Engineer: A tryptophan sits among the strands of this site on a YokE-like PH domain-containing protein from Bacilli, the target for our nanobody.

The target sequence is: MLISKSMINHFTRSFSDEDTVICYADSQTLSGASNKAILIMNHSTLHILFFNVTLSKVIQQVELSFTDFHDETFSNNPFALSSTWSFYIGKSKWRFRIMKKILTLGDMQKEFIIRIQEKIR

The starting nanobody is: EVQLVESGGGLVQPGGSLRLSCAASRFFIGLYLLYWVRQAPGKGLEWVSEIDPIEGTIKYPDSVKGRFTISRDNAKNTLYLQMNSLRPEDTAVYYCAAKPLLKVTNPDGKTDYRGQGTLVTVSS

Computed backbone of the complex, before any changes:
């Protein structure tokens, strides 16, 4: 299944802030449902759109404030095809796998990863 | 659509055990306060157990403490209630329920969920 800018724009057009970065990710946090997600980040919040297996509809949307994040880490192994972003809310561990490149998305994954690295710095 | 479906109820003799299951679909149970309530014939709802995955806490009222154990399996997206040393006063319809602990939006516009219930009868 191909992920495209058109698909992402369709589900994210209400998030039109110029400081917003958007990427596709696999959630590794809360298995049992689909792990497919779109991440939308500005300076203060992370919005997560969780999708069904076919990427045809959002089954759940979550808004998290960065002020609630604890023990935030980002794994950036230069030999890996993906990076891992982890953090805690209370005792709940959240983990996302972010492919460094998705051809149909241009630089979207790269720009999101840079924003994570800038945030953690 | 978001669903909670209970199972595992039935007829059991006093002193017996039952394990209730609550299968969740189309939402992540780790984002919710999960709990069991029960309704005995002719009575109101009584809270009997809860689990908070964010704070990592589990709570029981004195009426069931030591006899009931709440647990979850995130991989199966399922909540459980192990009920031991059952008494006739435990006879009730048992419901699993979920209340959001985070700012969550679901397509149906609801925030709180409760299943259809499963009947537990404790009788000789």
């Amino acid at each position: 299944m191909l992920i495209s800018k058109s698909m992402i724009n369709h589900f994210t057009r209400s998030f039109s802030d110029e400081d917003t970065v958007i990427c596709y990710a696999d959630s590794q946090t809360l298995s049992g449902a689909s792990n497919k997600a779109i991440l939308i980040m500005n300076h203060s919040t992370l919005h997560i759109l969780f999708f069904n297996v076919t990427l045809s509809k959002v089954i759940q949307q979550v808004e998290l404030s960065f002020t609630d994040f604890h023990d935030e880490t980002f794994s950036n192994n230069p030999f890996a095809l993906s990076s891992t972003w982890s953090f805690y809310i209370g005792k709940s561990k959240w983990r996302f796998r972010i492919m460094k490149k998705i051809l149909t998305l241009g630089d979207m994954q790269k720009e999101f990863i840079i924003r994570i690295q800038e945030k953690i710095r | 659509e978001v669903q909670l479906v209970e199972s595992g109820g039935g007829l059991v003799q006093p002193g017996g055990s039952l394990r209730l299951s609550c299968a969740a679909s189309r939402f992540f149970i780790g984002l919710y306060l999960l709990y069991w309530v029960r309704q005995a014939p002719g009575k109101g709802l009584e809270w009997v157990s809860e689990i908070d995955p964010i704070e990592g806490t589990i709570k029981y009222p004195d009426s069931v403490k030591g006899r009931f154990t709440i647990s979850r399996d995130n991989a199966k997206n399922t909540l459980y209630l192990q009920m031991n040393s059952l008494r006739p006063e435990d006879t009730a319809v048992y419901y699993c329920a979920a209340k959001p602990l985070l700012k969550v939006t679901n397509p149906d516009g609801k925030t709180d969920y409760r299943g259809q219930g499963t009947l537990v009868t404790v009788s000789s």

Analyst: Every structure and binding change here comes from a model's prediction of the interface, and none is measured. Numbering runs sequentially along each chain, without an antibody scheme.

Engineer: The binder's Leu31, in CDR1, touches target Leu30 and Trp94, while its CDR3 Leu102 meets target Val62, Leu64 and Trp94. Is Leu31Ile with Leu102Phe a predicted improvement?

Analyst: No, a step backward. Ile31 loses target Leu30, and Phe102 trades Val62 for Ile89. Shape seems to matter in this hydrophobic patch, though either mutation could be responsible.

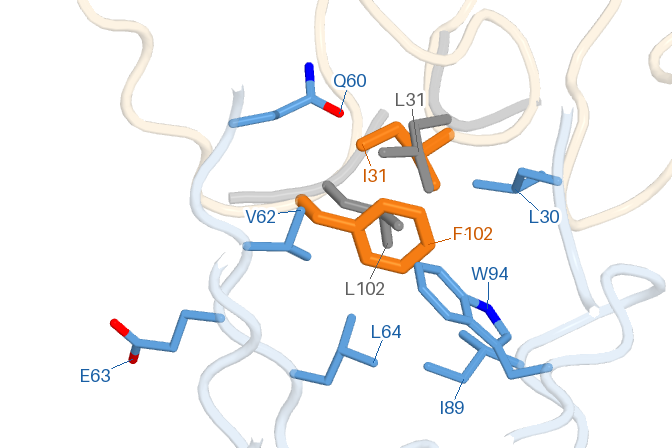
Leu31Ile and Leu102Phe, old side chains gray and new ones orange, with target Leu30, Val62, Ile89 and Trp94 in blue. Only one of the repeated predictions is pictured each time, with dashes for its possible hydrogen bonds; the text counts only contacts that most of the models share.

Engineer: Glu55 in CDR2 grazes target Lys91. Lys103 in CDR3 holds target Glu63 through packing, a backbone hydrogen bond and a salt bridge. What is the effect of Glu55Tyr with Lys103Arg?

Analyst: Negative, in the prediction. No reliable pose emerges, so contacts cannot explain it.

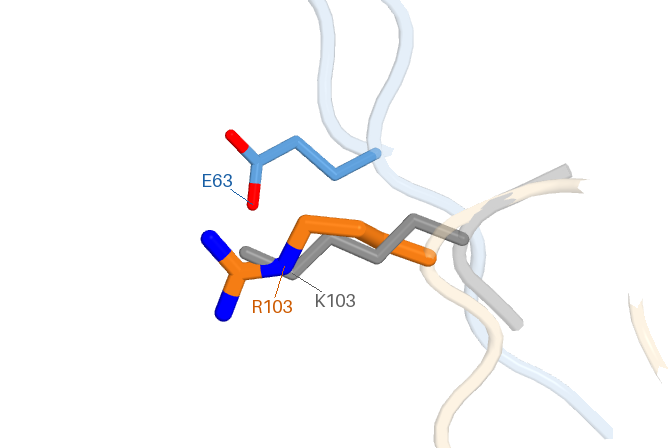
Lys103Arg beside target Glu63.

Engineer: Phe28 in CDR1 rests on target Ala33 and Phe50, with a backbone hydrogen bond to Gln60. Does Phe28Ile diminish binding?

Analyst: No, predicted binding is enhanced, and this variant becomes the incumbent. Ile28 keeps Phe50 and the hydrogen bond, exchanging Ala33 for target Leu30 and Gln60. The smaller, branched side chain probably fits better.

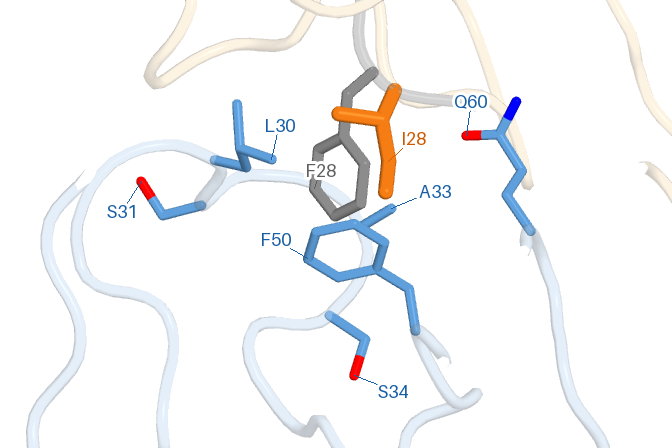
Phe28Ile among target Leu30, Ala33, Phe50 and Gln60.

Engineer: In CDR3, Thr105 pairs backbones with target Gln61, and Asn106 hydrogen-bonds to target Gln60. Is binding lower or higher after Thr105Gln with Asn106Leu?

Analyst: Lower, as modelled. Gln105 adds packing and another hydrogen bond to Gln61, but Leu106 only leans on Gln60. Binder Leu31 also loses target Val62, and Leu102 loses Leu64. The losses apparently outweigh the gains.

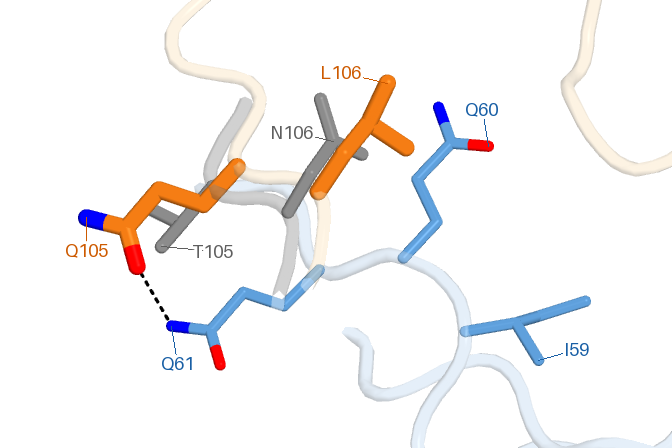
Thr105Gln and Asn106Leu along target Ile59, Gln60 and Gln61.

Engineer: Binder Ile28 contacts target Leu30, Phe50 and Gln60, while CDR2's Pro53 skims target Lys91 and Ser92. If the incumbent acquires Ile28Asp and Pro53Lys, which way does binding move?

Analyst: Downward, the model suggests. Asp28 gives up the packing and backbone bond, and Lys53 hardly reaches Ser92. A charge probably suits the surface around Phe50 poorly, though losing proline may also cost something.

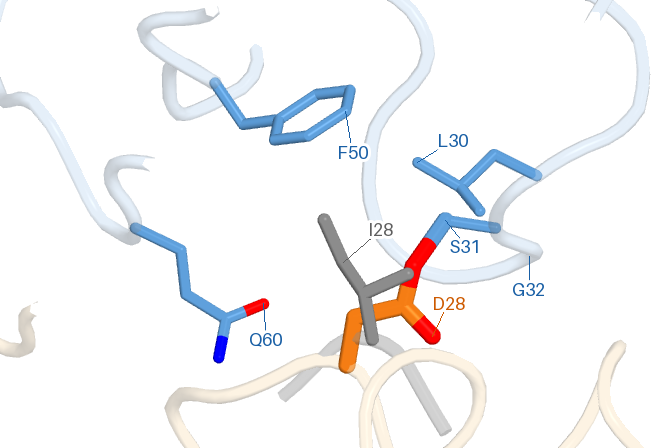
Ile28Asp near target Leu30, Phe50 and Gln60.

Engineer: Val104 in CDR3 lies against target Gln60. Is Val104Tyr predicted to improve on the incumbent?

Analyst: No, it is a large step backward, with no dependable pose. The ring may be too bulky where CDR3 runs along the target strand.

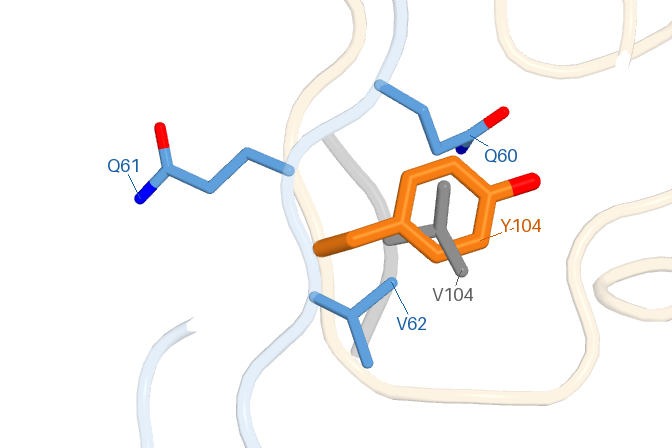
Val104Tyr beside target Gln60, Gln61 and Val62.

Engineer: At that same contact with Gln60, what is the effect of Val104Ile?

Analyst: Neutral, by prediction, so valine stays. Ile104 only brushes target Gln60, Gln61 and Val62, suggesting that close packing here is dispensable and one extra carbon is tolerated.

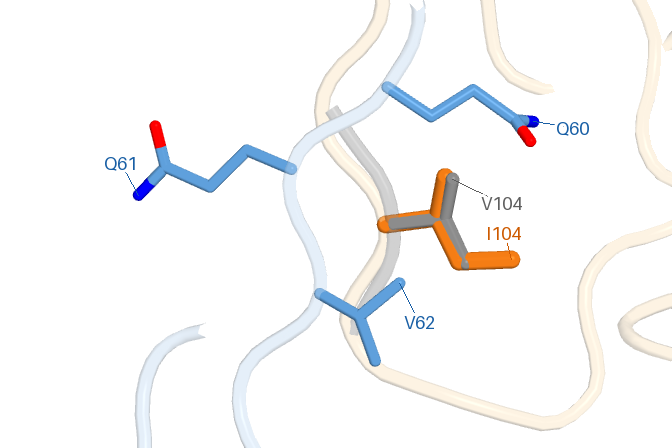
Val104Ile beside target Gln60, Gln61 and Val62.

Engineer: Ile54 in CDR2 sits against target Ile89 and pairs backbones with Lys91. Is binding diminished by Ile54Arg?

Analyst: Yes, predicted binding is greatly diminished, and the pose is uncertain. A long, charged side chain probably cannot replace the hydrophobic contact with Ile89.

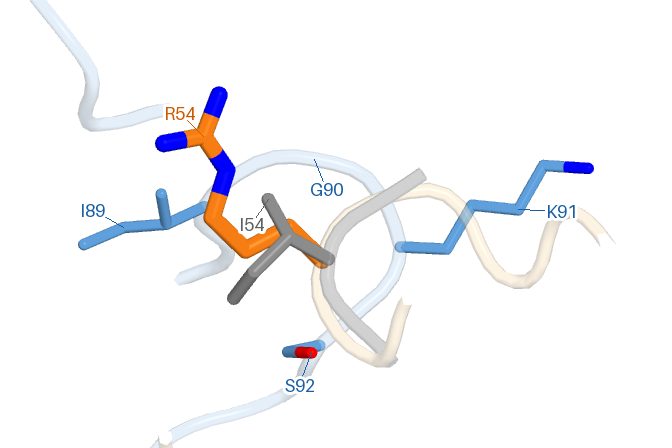
Ile54Arg near target Ile89, Lys91 and Ser92.

Engineer: Pro107 in CDR3 rests on target Ile59. Is binding lower or higher after Pro107Trp?

Analyst: Lower, as computed. Trp107 still reaches Ile59, but binder Leu31 loses target Val62. Proline's compact, rigid ring may help seat the nanobody.

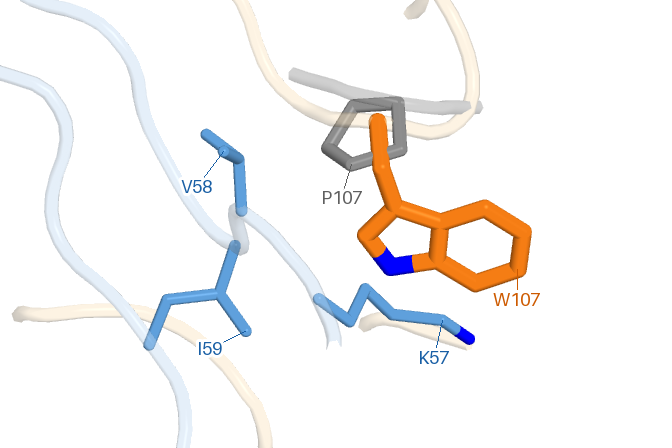
Pro107Trp near target Lys57, Val58 and Ile59.

Engineer: If Pro107Phe replaces that proline on Ile59 instead, which way does binding move?

Analyst: Downward is the prediction. Phe107 shifts to target Val58, and binder Leu102 loses target Val62. Again, replacing proline seems to disturb packing elsewhere.

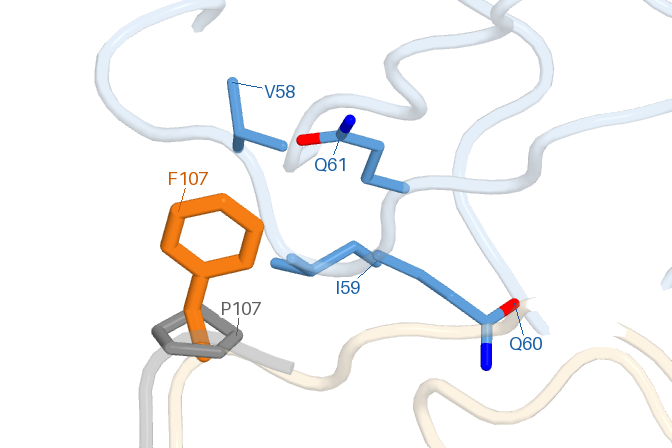
Pro107Phe near target Val58 and Ile59.

Engineer: Binder Leu102 nestles against target Val62, Leu64 and Trp94. Is Leu102Asp an expected improvement?

Analyst: No, a major step backward, without a credible pose. Burying a carboxylate among those nonpolar side chains is probably too costly.

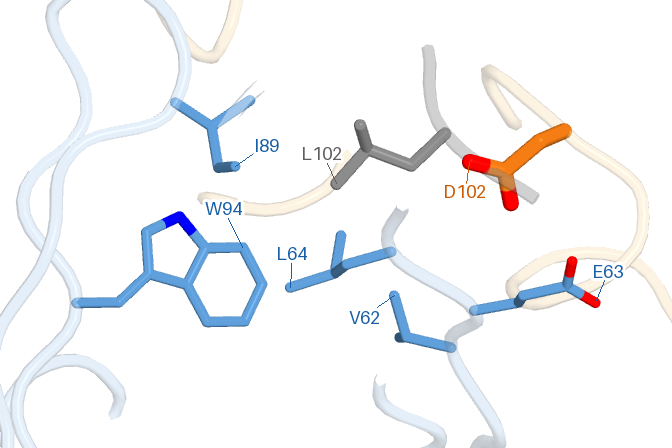
Leu102Asp, laid onto the earlier design's pose, with target Val62, Leu64 and Trp94.

Engineer: Tyr32 in CDR1 hydrogen-bonds to target Gln60, and binder Pro107 touches target Ile59. What is the effect of Tyr32Asn with Pro107Leu?

Analyst: Negative, as modelled. Asn32 loses the bond, probably being too short, and Leu107 moves to target Val58. Binder Leu31 gains target Phe50, but Leu102 loses Leu64. Neither mutation can be blamed alone.

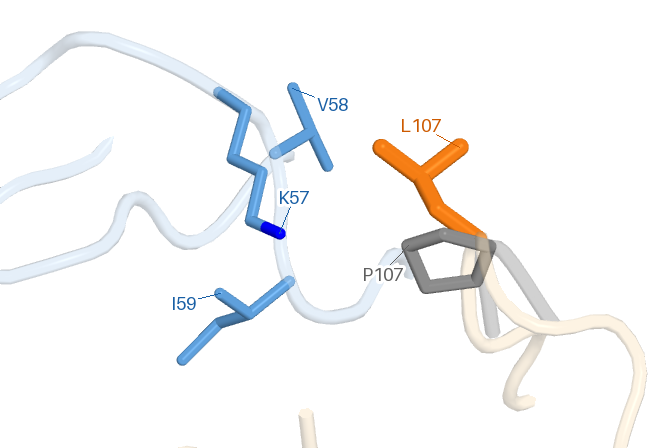
Pro107Leu near target Val58 and Ile59.

Engineer: The binder's Gly30, in CDR1, scarcely meets the target's Leu30, and CDR2's Gly56 grazes target Lys91. Does Gly30Glu with Gly56Glu diminish binding?

Analyst: No, computed binding is enhanced, and both mutations join the incumbent. Glu30 lies against Leu30 and hydrogen-bonds to target Ser31's backbone and side chain. Glu56 packs against Lys91, and binder Ile54 gains a backbone bond with target Ser92. Both glutamates plausibly help by reaching loops that glycine leaves unused.

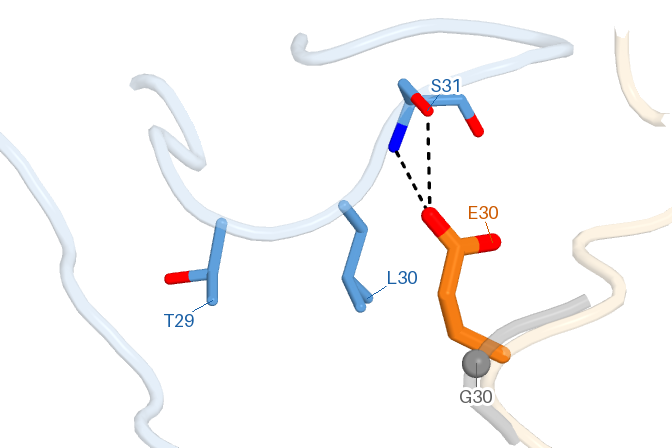
Gly30Glu beside target Thr29, Leu30 and Ser31.

Engineer: Arg26 in CDR1 sits near the similarly charged target Lys57, and binder Val104 contacts target Gln60. Is binding lower or higher after Arg26Asn with Val104Ile?

Analyst: Higher, by prediction, and both are kept. Asn26 only skims target Ile59 and Gln60, and Ile104 again makes little contact. Since Val104Ile alone is neutral in an earlier incumbent, relief of charge repulsion is the likelier cause.

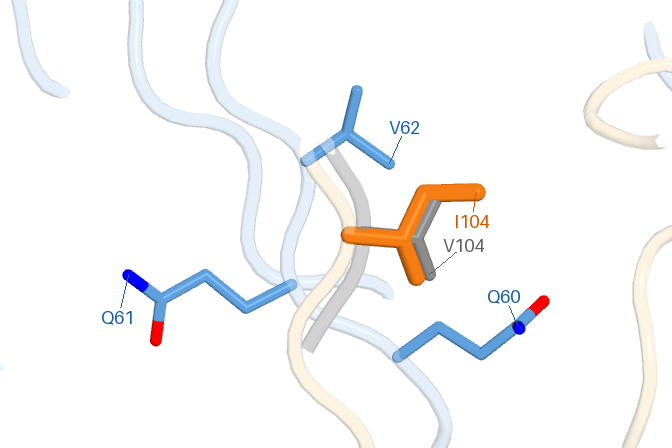
Val104Ile with target Gln60, Gln61 and Val62.

Engineer: Binder Glu30 engages target Leu30 and Ser31, while CDR3's Pro100 has no consistent target contact. With Glu30Gly and Pro100Ala, which way does binding move?

Analyst: Sharply downward, the model predicts. Gly30 loses the Ser31 bonds, and Ala100 still makes no steady contact. Binder Leu31 trades target Val62 for Phe50, and Ile54 gains packing on target Lys91 but loses both backbone bonds. This fits a useful role for Glu30, although Pro100 may also shape CDR3.

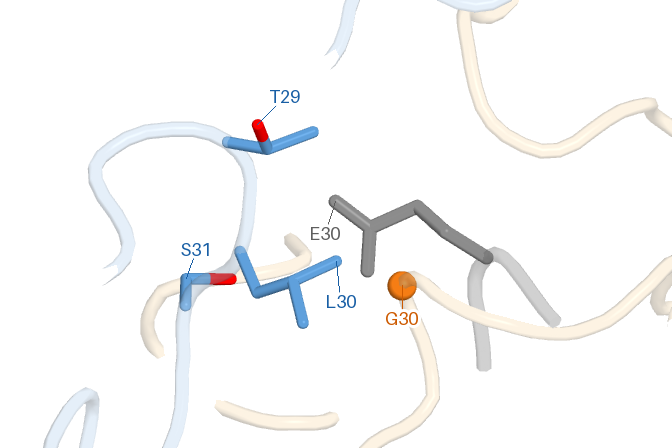
Glu30Gly beside target Thr29, Leu30 and Ser31.

Engineer: Which design comes out best overall?

Analyst: The one carrying Arg26Asn, Phe28Ile, Gly30Glu, Gly56Glu and Val104Ile. Its predicted binding is far better than the starting nanobody's, with moderate confidence in the interface.

Its sequence is: EVQLVESGGGLVQPGGSLRLSCAASNFIIELYLLYWVRQAPGKGLEWVSEIDPIEETIKYPDSVKGRFTISRDNAKNTLYLQMNSLRPEDTAVYYCAAKPLLKITNPDGKTDYRGQGTLVTVSS

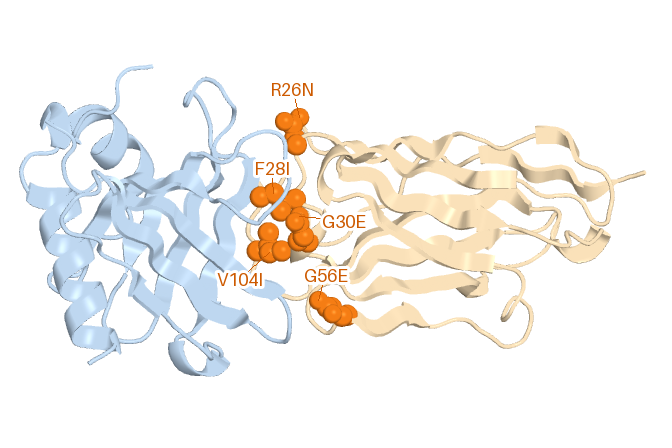
The whole final complex, target pale blue and binder pale orange, with side chains that differ from the start as orange spheres.

Engineer: What does this target want from a binder?

Analyst: The predictions favor medium-sized aliphatic side chains on its hydrophobic surfaces: binder Ile28 on target Phe50, Leu31 and Leu102 around target Val62 and Trp94, and Ile54 on target Ile89. They also favor CDR3 following the target strand, with Lys103 and Thr105 pairing backbones with target Glu63 and Gln61, the lysine adding a salt bridge, and Pro107 resting on target Ile59.

Around that core, they favor polar partners: binder Tyr32 and Asn106 for target Gln60, and glutamates at binder positions 30 and 56 for target Ser31 and Lys91. They argue against charges at binder positions 54 and 102, and probably 28, against aromatic rings at 104 or 107, and probably against a positive charge at 26, near target Lys57.